Engineer: The target is Bartonella RimO, the ribosomal protein S12 methylthiotransferase, possibly just one domain: MAKQQKISTHLLKKKVGKRLQILIDESQGKIAKGLSQYDAPEIDGVVYISSRLPLRVGEFVIVKIERSDAYDLYGIAV

The starting minibinder has 77 residues: SSLVDRIAERLARMLESGELDNMSESEVESIQAEGFVTFIRNVPKSEDERASMKRLMPVLIDFMARWRAKRAALQQQ

Where does it sit?

Analyst: Its second and third helices cover target strands carrying Ile31, Tyr48, Tyr74 and Ile76, bordered by the target's charged Lys30, Glu66, Arg67 and Asp72. All structures and binding effects here are computed predictions, not measurements. Each step mutates the parent, the best design so far, and only improvements carry forward.

Engineer: With glutamine in place of Glu29 and lysine in place of Glu49, is the binder stronger or weaker?

Analyst: Weaker, by prediction. Glu29 lay against target Lys30, and Glu49 formed a salt bridge with target Arg67. Neither replacement holds a contact, and the pose changes. Lysine may repel that arginine, but neither mutation is isolated.

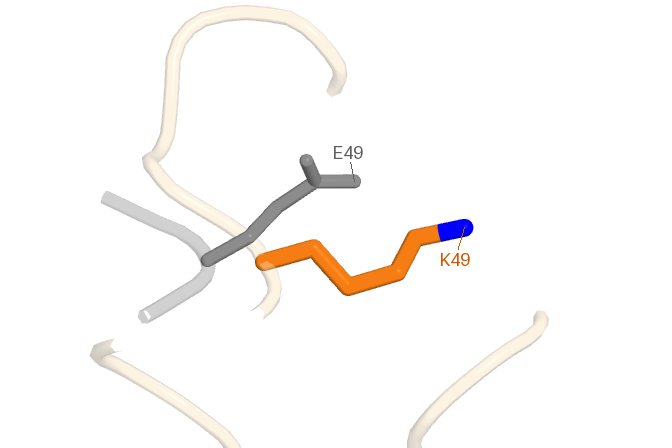
Lysine (orange) in place of Glu49 (gray), with the parent overlaid on the new pose and no target residue (otherwise blue) near enough to draw. Here and below, any dashes link polar atoms that lie close in one sampled model; only those that persist from model to model count as bonds in the text.

Engineer: Characterise binding with tyrosine in place of Arg68.

Analyst: Severely impaired, in the model. This helix 3 arginine only grazed target Gln28, yet the variant has no reliable placement. That slight contact doesn't explain the loss.

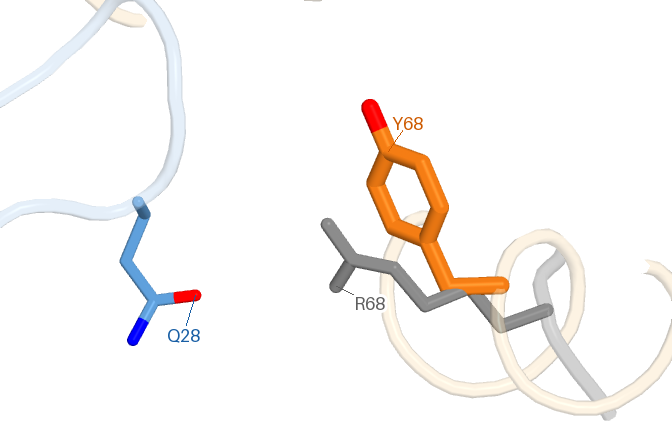
Tyrosine in place of Arg68, overlaid on the parent's pose beside target Gln28.

Engineer: Would phenylalanine in place of Arg41 hurt the grip?

Analyst: Yes, predicted binding weakens greatly. Arg41, on helix 2, brushed target Glu66 and Ile76, and now no convincing pose emerges. Its positive charge may have complemented the glutamate.

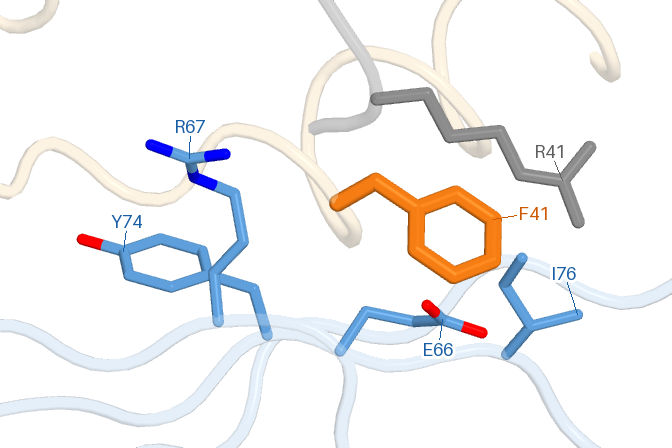
Phenylalanine in place of Arg41, overlaid on the parent's pose near target Glu66 and Ile76.

Engineer: What happens with glutamine in place of Ser30 and isoleucine in place of Ala33?

Analyst: Predicted binding falls sharply. Ser30 hydrogen-bonded to target Lys30, and Ala33 had a backbone hydrogen bond with target Ser50. Placement becomes uncertain, perhaps because larger side chains crowd this stretch of helix 2.

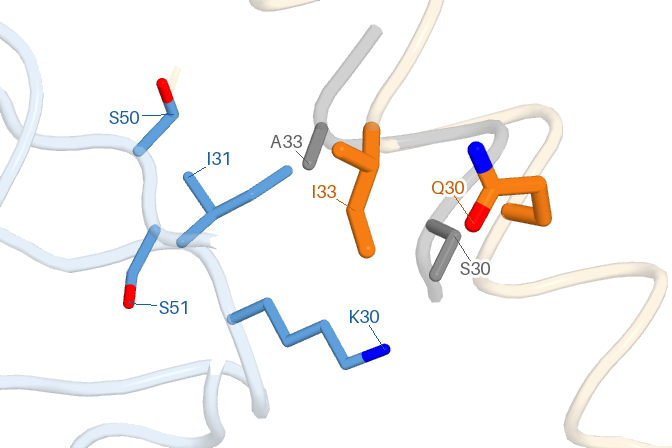
Glutamine in place of Ser30 and isoleucine in place of Ala33, with target Lys30, Ile31 and Ser50.

Engineer: Stronger or weaker with glutamate in place of Ser26 and valine in place of Ile40?

Analyst: Much weaker, as modelled. Position 26 loses its hydrogen bonds to target Lys30. The shorter valine keeps target Glu66, Arg67 and Ile76 within reach, but loses Tyr74, Gly75 and the backbone bond to Arg67. Binder Arg41 gains packing against target Ile76. Either mutation could be responsible.

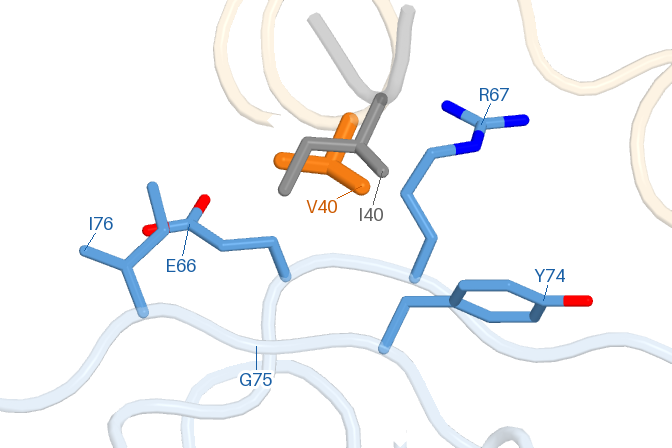
Valine in place of Ile40, with target Glu66, Arg67, Tyr74 and Ile76.

Engineer: Describe the outcome of lysine in place of Gln32.

Analyst: Greatly impaired binding is predicted. Gln32, on helix 2, rested against target Ile31, and the variant finds no dependable pose. A charge may be unwelcome beside that hydrophobic residue.

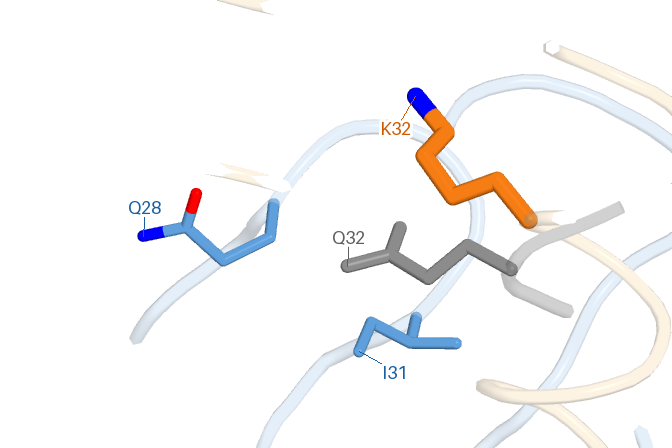
Lysine in place of Gln32, overlaid on the parent's pose near target Gln28 and Ile31.

Engineer: Would isoleucine in place of Arg50 loosen the hold?

Analyst: Yes, by a large computed margin. This helix 3 arginine lay along target Asp69 and Tyr71 and formed a salt bridge with Asp72. Isoleucine lacks its reach and charge, which may be why placement becomes unreliable.

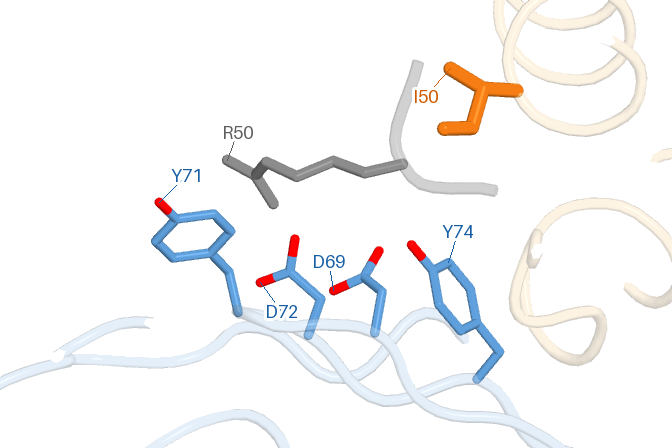
Isoleucine in place of Arg50, overlaid on the parent's pose near target Asp69, Tyr71 and Asp72.

Engineer: What happens with glutamine in place of Ser26 and leucine in place of Val37?

Analyst: Binding is expected to drop steeply. Ser26 hydrogen-bonded to target Lys30 and Val37 met target Ile76; the variant has no trustworthy pose. Extra bulk at either position might unseat helix 2.

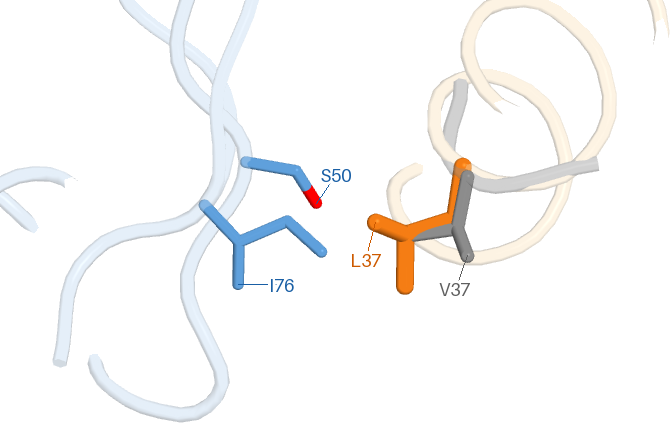
Leucine in place of Val37, with target Ser50 and Ile76.

Engineer: Does serine in place of Met53 make a stronger binder or a weaker one?

Analyst: A weaker one, by prediction. Methionine reached from helix 3 to target Tyr48 and Tyr74, whereas serine only skims target Asp69 and Tyr74, probably leaving the rings poorly covered. Binder Ile40 also loses its backbone bond to target Arg67, and binder Arg50 its bridge to target Asp72.

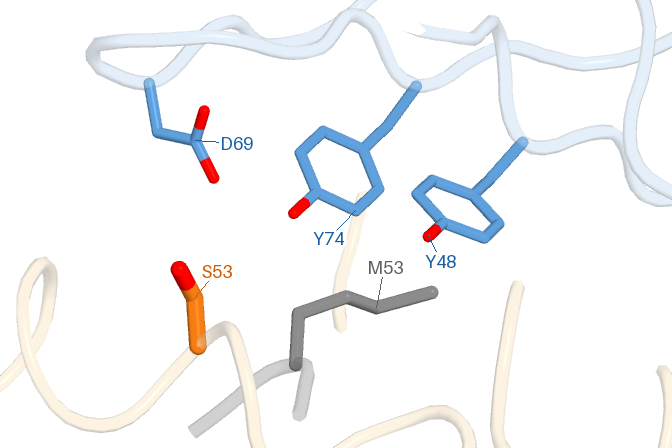
Serine in place of Met53, with target Tyr48, Asp69 and Tyr74.

Engineer: Characterise binding with leucine in place of Glu49.

Analyst: Improved, in the model, so this becomes the parent. Position 49 trades its salt bridge with target Arg67 for packing against target Tyr74. Binder Val43 switches from packing against that arginine to a backbone hydrogen bond with it. Covering the ring may be worth more than the charge pair.

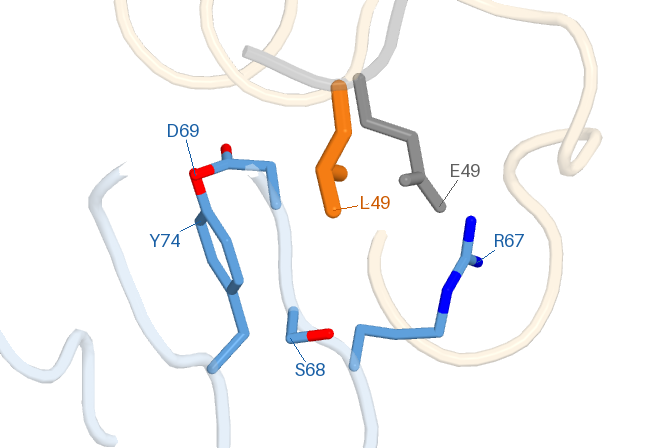
Leucine in place of Glu49, with target Arg67 and Tyr74.

Engineer: Would phenylalanine in place of Ser26 hurt the grip?

Analyst: Yes, modelled binding weakens drastically. The hydrogen bonds to target Lys30 vanish, the ring finds no lasting partner, and the binder sits differently. A small polar side chain seems to suit this position.

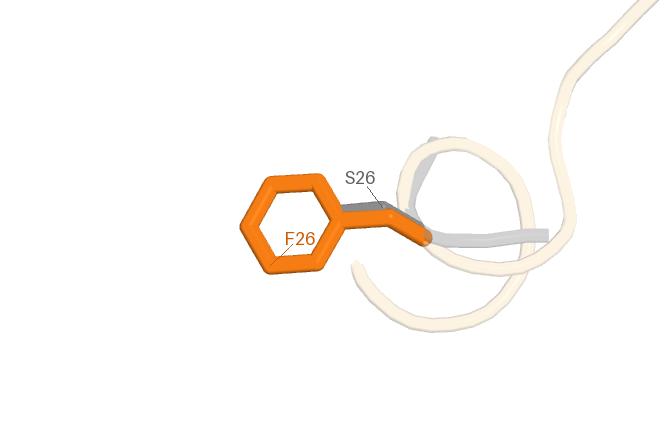
Phenylalanine in place of Ser26, with the parent overlaid on the new pose and no target residue nearby.

Engineer: What happens with lysine in place of Phe36 and glutamine in place of Met53?

Analyst: Predicted binding goes far down. Phe36 covered target Tyr48, Ile49 and Ser50, and Met53 touched target Tyr48 and Tyr74. No credible pose remains. Polar replacements probably suit this patch poorly, though their effects can't be separated.

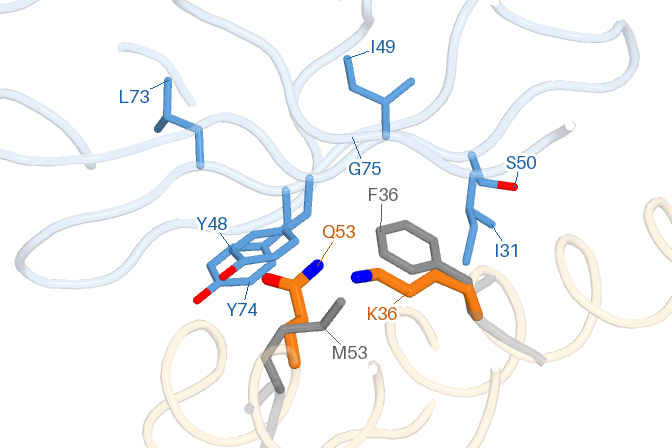
Lysine in place of Phe36 and glutamine in place of Met53, overlaid on the parent's pose near target Tyr48, Ser50 and Tyr74.

Engineer: Stronger or weaker with lysine in place of Met64?

Analyst: Stronger, as computed, and the mutation joins Leu49 in the parent. Methionine had no stable target contact, while lysine reaches from helix 3 to hydrogen-bond with the backbone of target Gln28. That added anchor plausibly explains the gain.

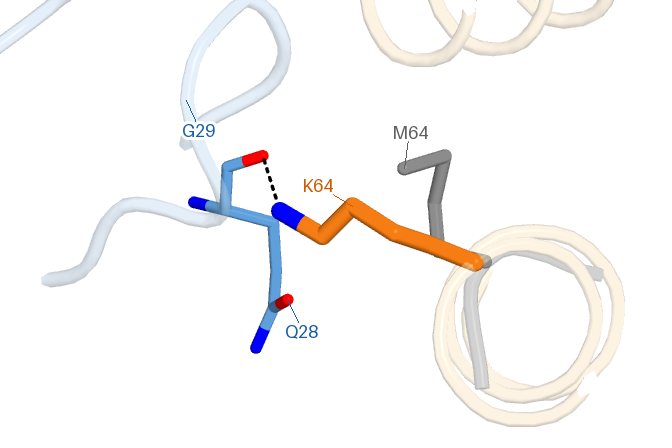
Lysine in place of Met64, with target Gln28 and Gly29.

Engineer: Describe the outcome of glutamate in place of Thr38.

Analyst: Predicted binding is essentially unchanged, so the parent stays. Neither side chain consistently engages the target from this helix 2 position.

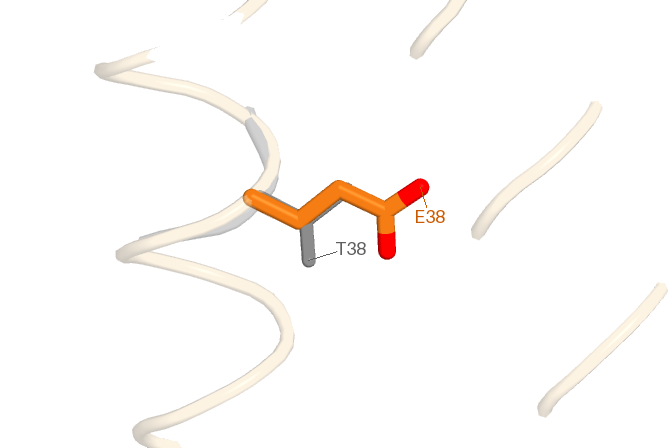
Glutamate in place of Thr38, with no target residue close enough to draw.

Engineer: Would lysine in place of Met23 loosen the hold?

Analyst: No, binding is expected to hold about steady. This loop position makes no lasting target contact either way, and methionine stays.

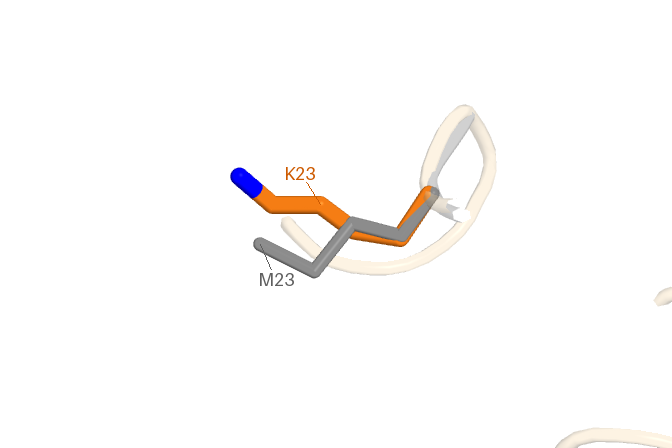
Lysine in place of Met23, with no target residue nearby.

Engineer: What happens with aspartate in place of Ile40?

Analyst: Computed binding plunges. Aspartate keeps the backbone bond to target Arg67 and adds a salt bridge there, but loses target Tyr74 and puts negative charge beside target Glu66. Other contacts reshuffle, with binder Val37 leaving target Ile76. Repulsion and lost hydrophobic packing probably outweigh the bridge.

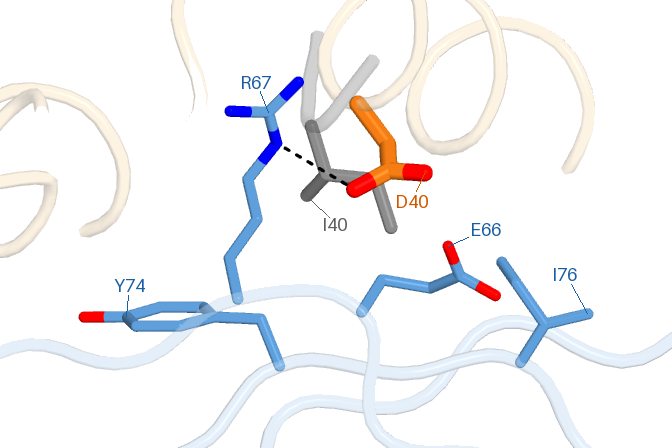
Aspartate in place of Ile40, with target Glu66, Arg67, Tyr74 and Ile76.

Engineer: Is the binder stronger or weaker with histidine in place of Val43?

Analyst: Neither; predicted binding is about equivalent, and valine stays. This loop position keeps its backbone bond to target Arg67, which may explain the tolerance. Binder Ala33 and Leu49 gain contacts with target Lys30 and Arg67 respectively, without evident benefit.

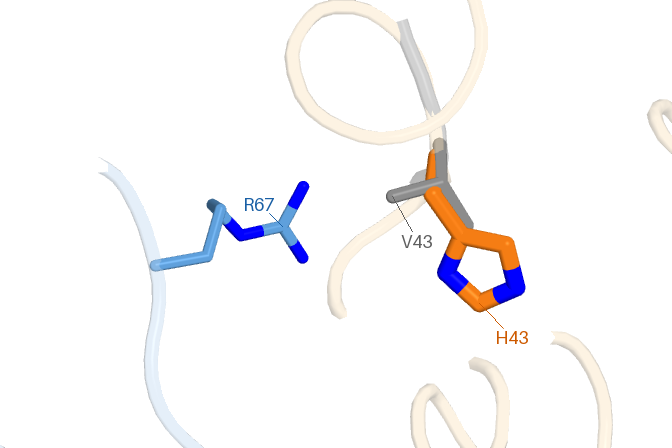
Histidine in place of Val43, with target Arg67.

Engineer: Characterise binding with leucine in place of Phe36 and glutamate in place of Lys45.

Analyst: Improved, by prediction, and both are kept. Leucine stays on target Ser50 but exchanges Tyr48 and Ile49 for Ile31. Binder loop position 45 loses a glancing contact with target Arg67. Binder Ala33 now meets target Lys30, and binder Arg41 takes over from Ile40 against target Glu66. Helix 2 may sit more snugly, but neither mutation earns the credit alone.

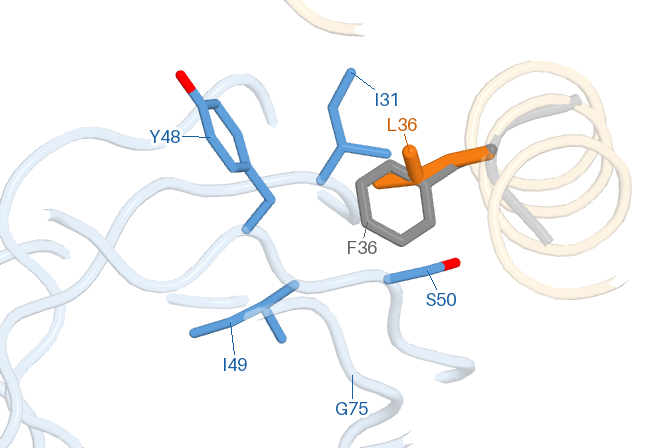
Leucine in place of Phe36, with target Ile31, Tyr48, Ile49 and Ser50.

Engineer: Which design is best overall?

Analyst: The one carrying Leu36, Glu45, Leu49 and Lys64, predicted to bind far better than the start, with a confidently modelled interface: SSLVDRIAERLARMLESGELDNMSESEVESIQAEGLVTFIRNVPESEDLRASMKRLMPVLIDFKARWRAKRAALQQQ

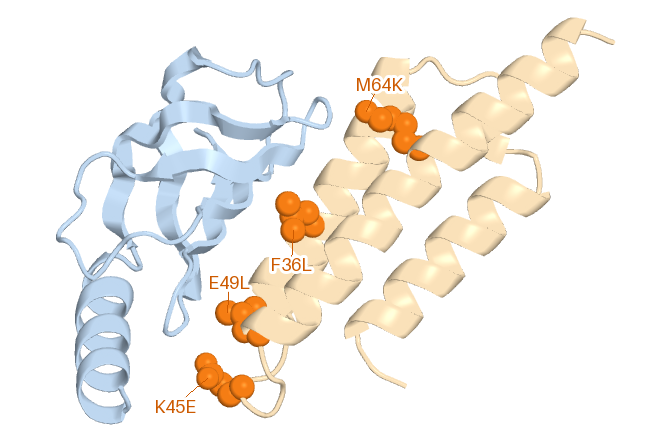
The final complex, with the target pale blue, the binder pale orange and side chains that differ from the start as orange spheres.

Engineer: What does this target want from a binder?

Analyst: The predictions favor a hydrophobic centre: binder Ile40, Leu49 and Met53 on target Tyr74, binder Met53 and Met57 on target Tyr48, binder Leu36 and Leu60 on target Ile31, and binder Val37 on target Ile76. Met57 and Leu60 are supported by contacts alone.

Around that centre, they favor small serines at binder positions 26 and 30 for target Lys30, and neutral glutamine at 32. Long, positive side chains suit the rim, where binder Arg41, Arg50 and Lys64 meet target Glu66, Asp72 and the Gln28 backbone respectively. They also favor keeping binder Arg68, for unclear reasons.

On the binder, they argue against bulk at 26, positive charge at 32, negative charge at 40 and a small polar residue at 53. Enlarging 30, 33 or 37 also looks risky, though that evidence comes only from paired mutations.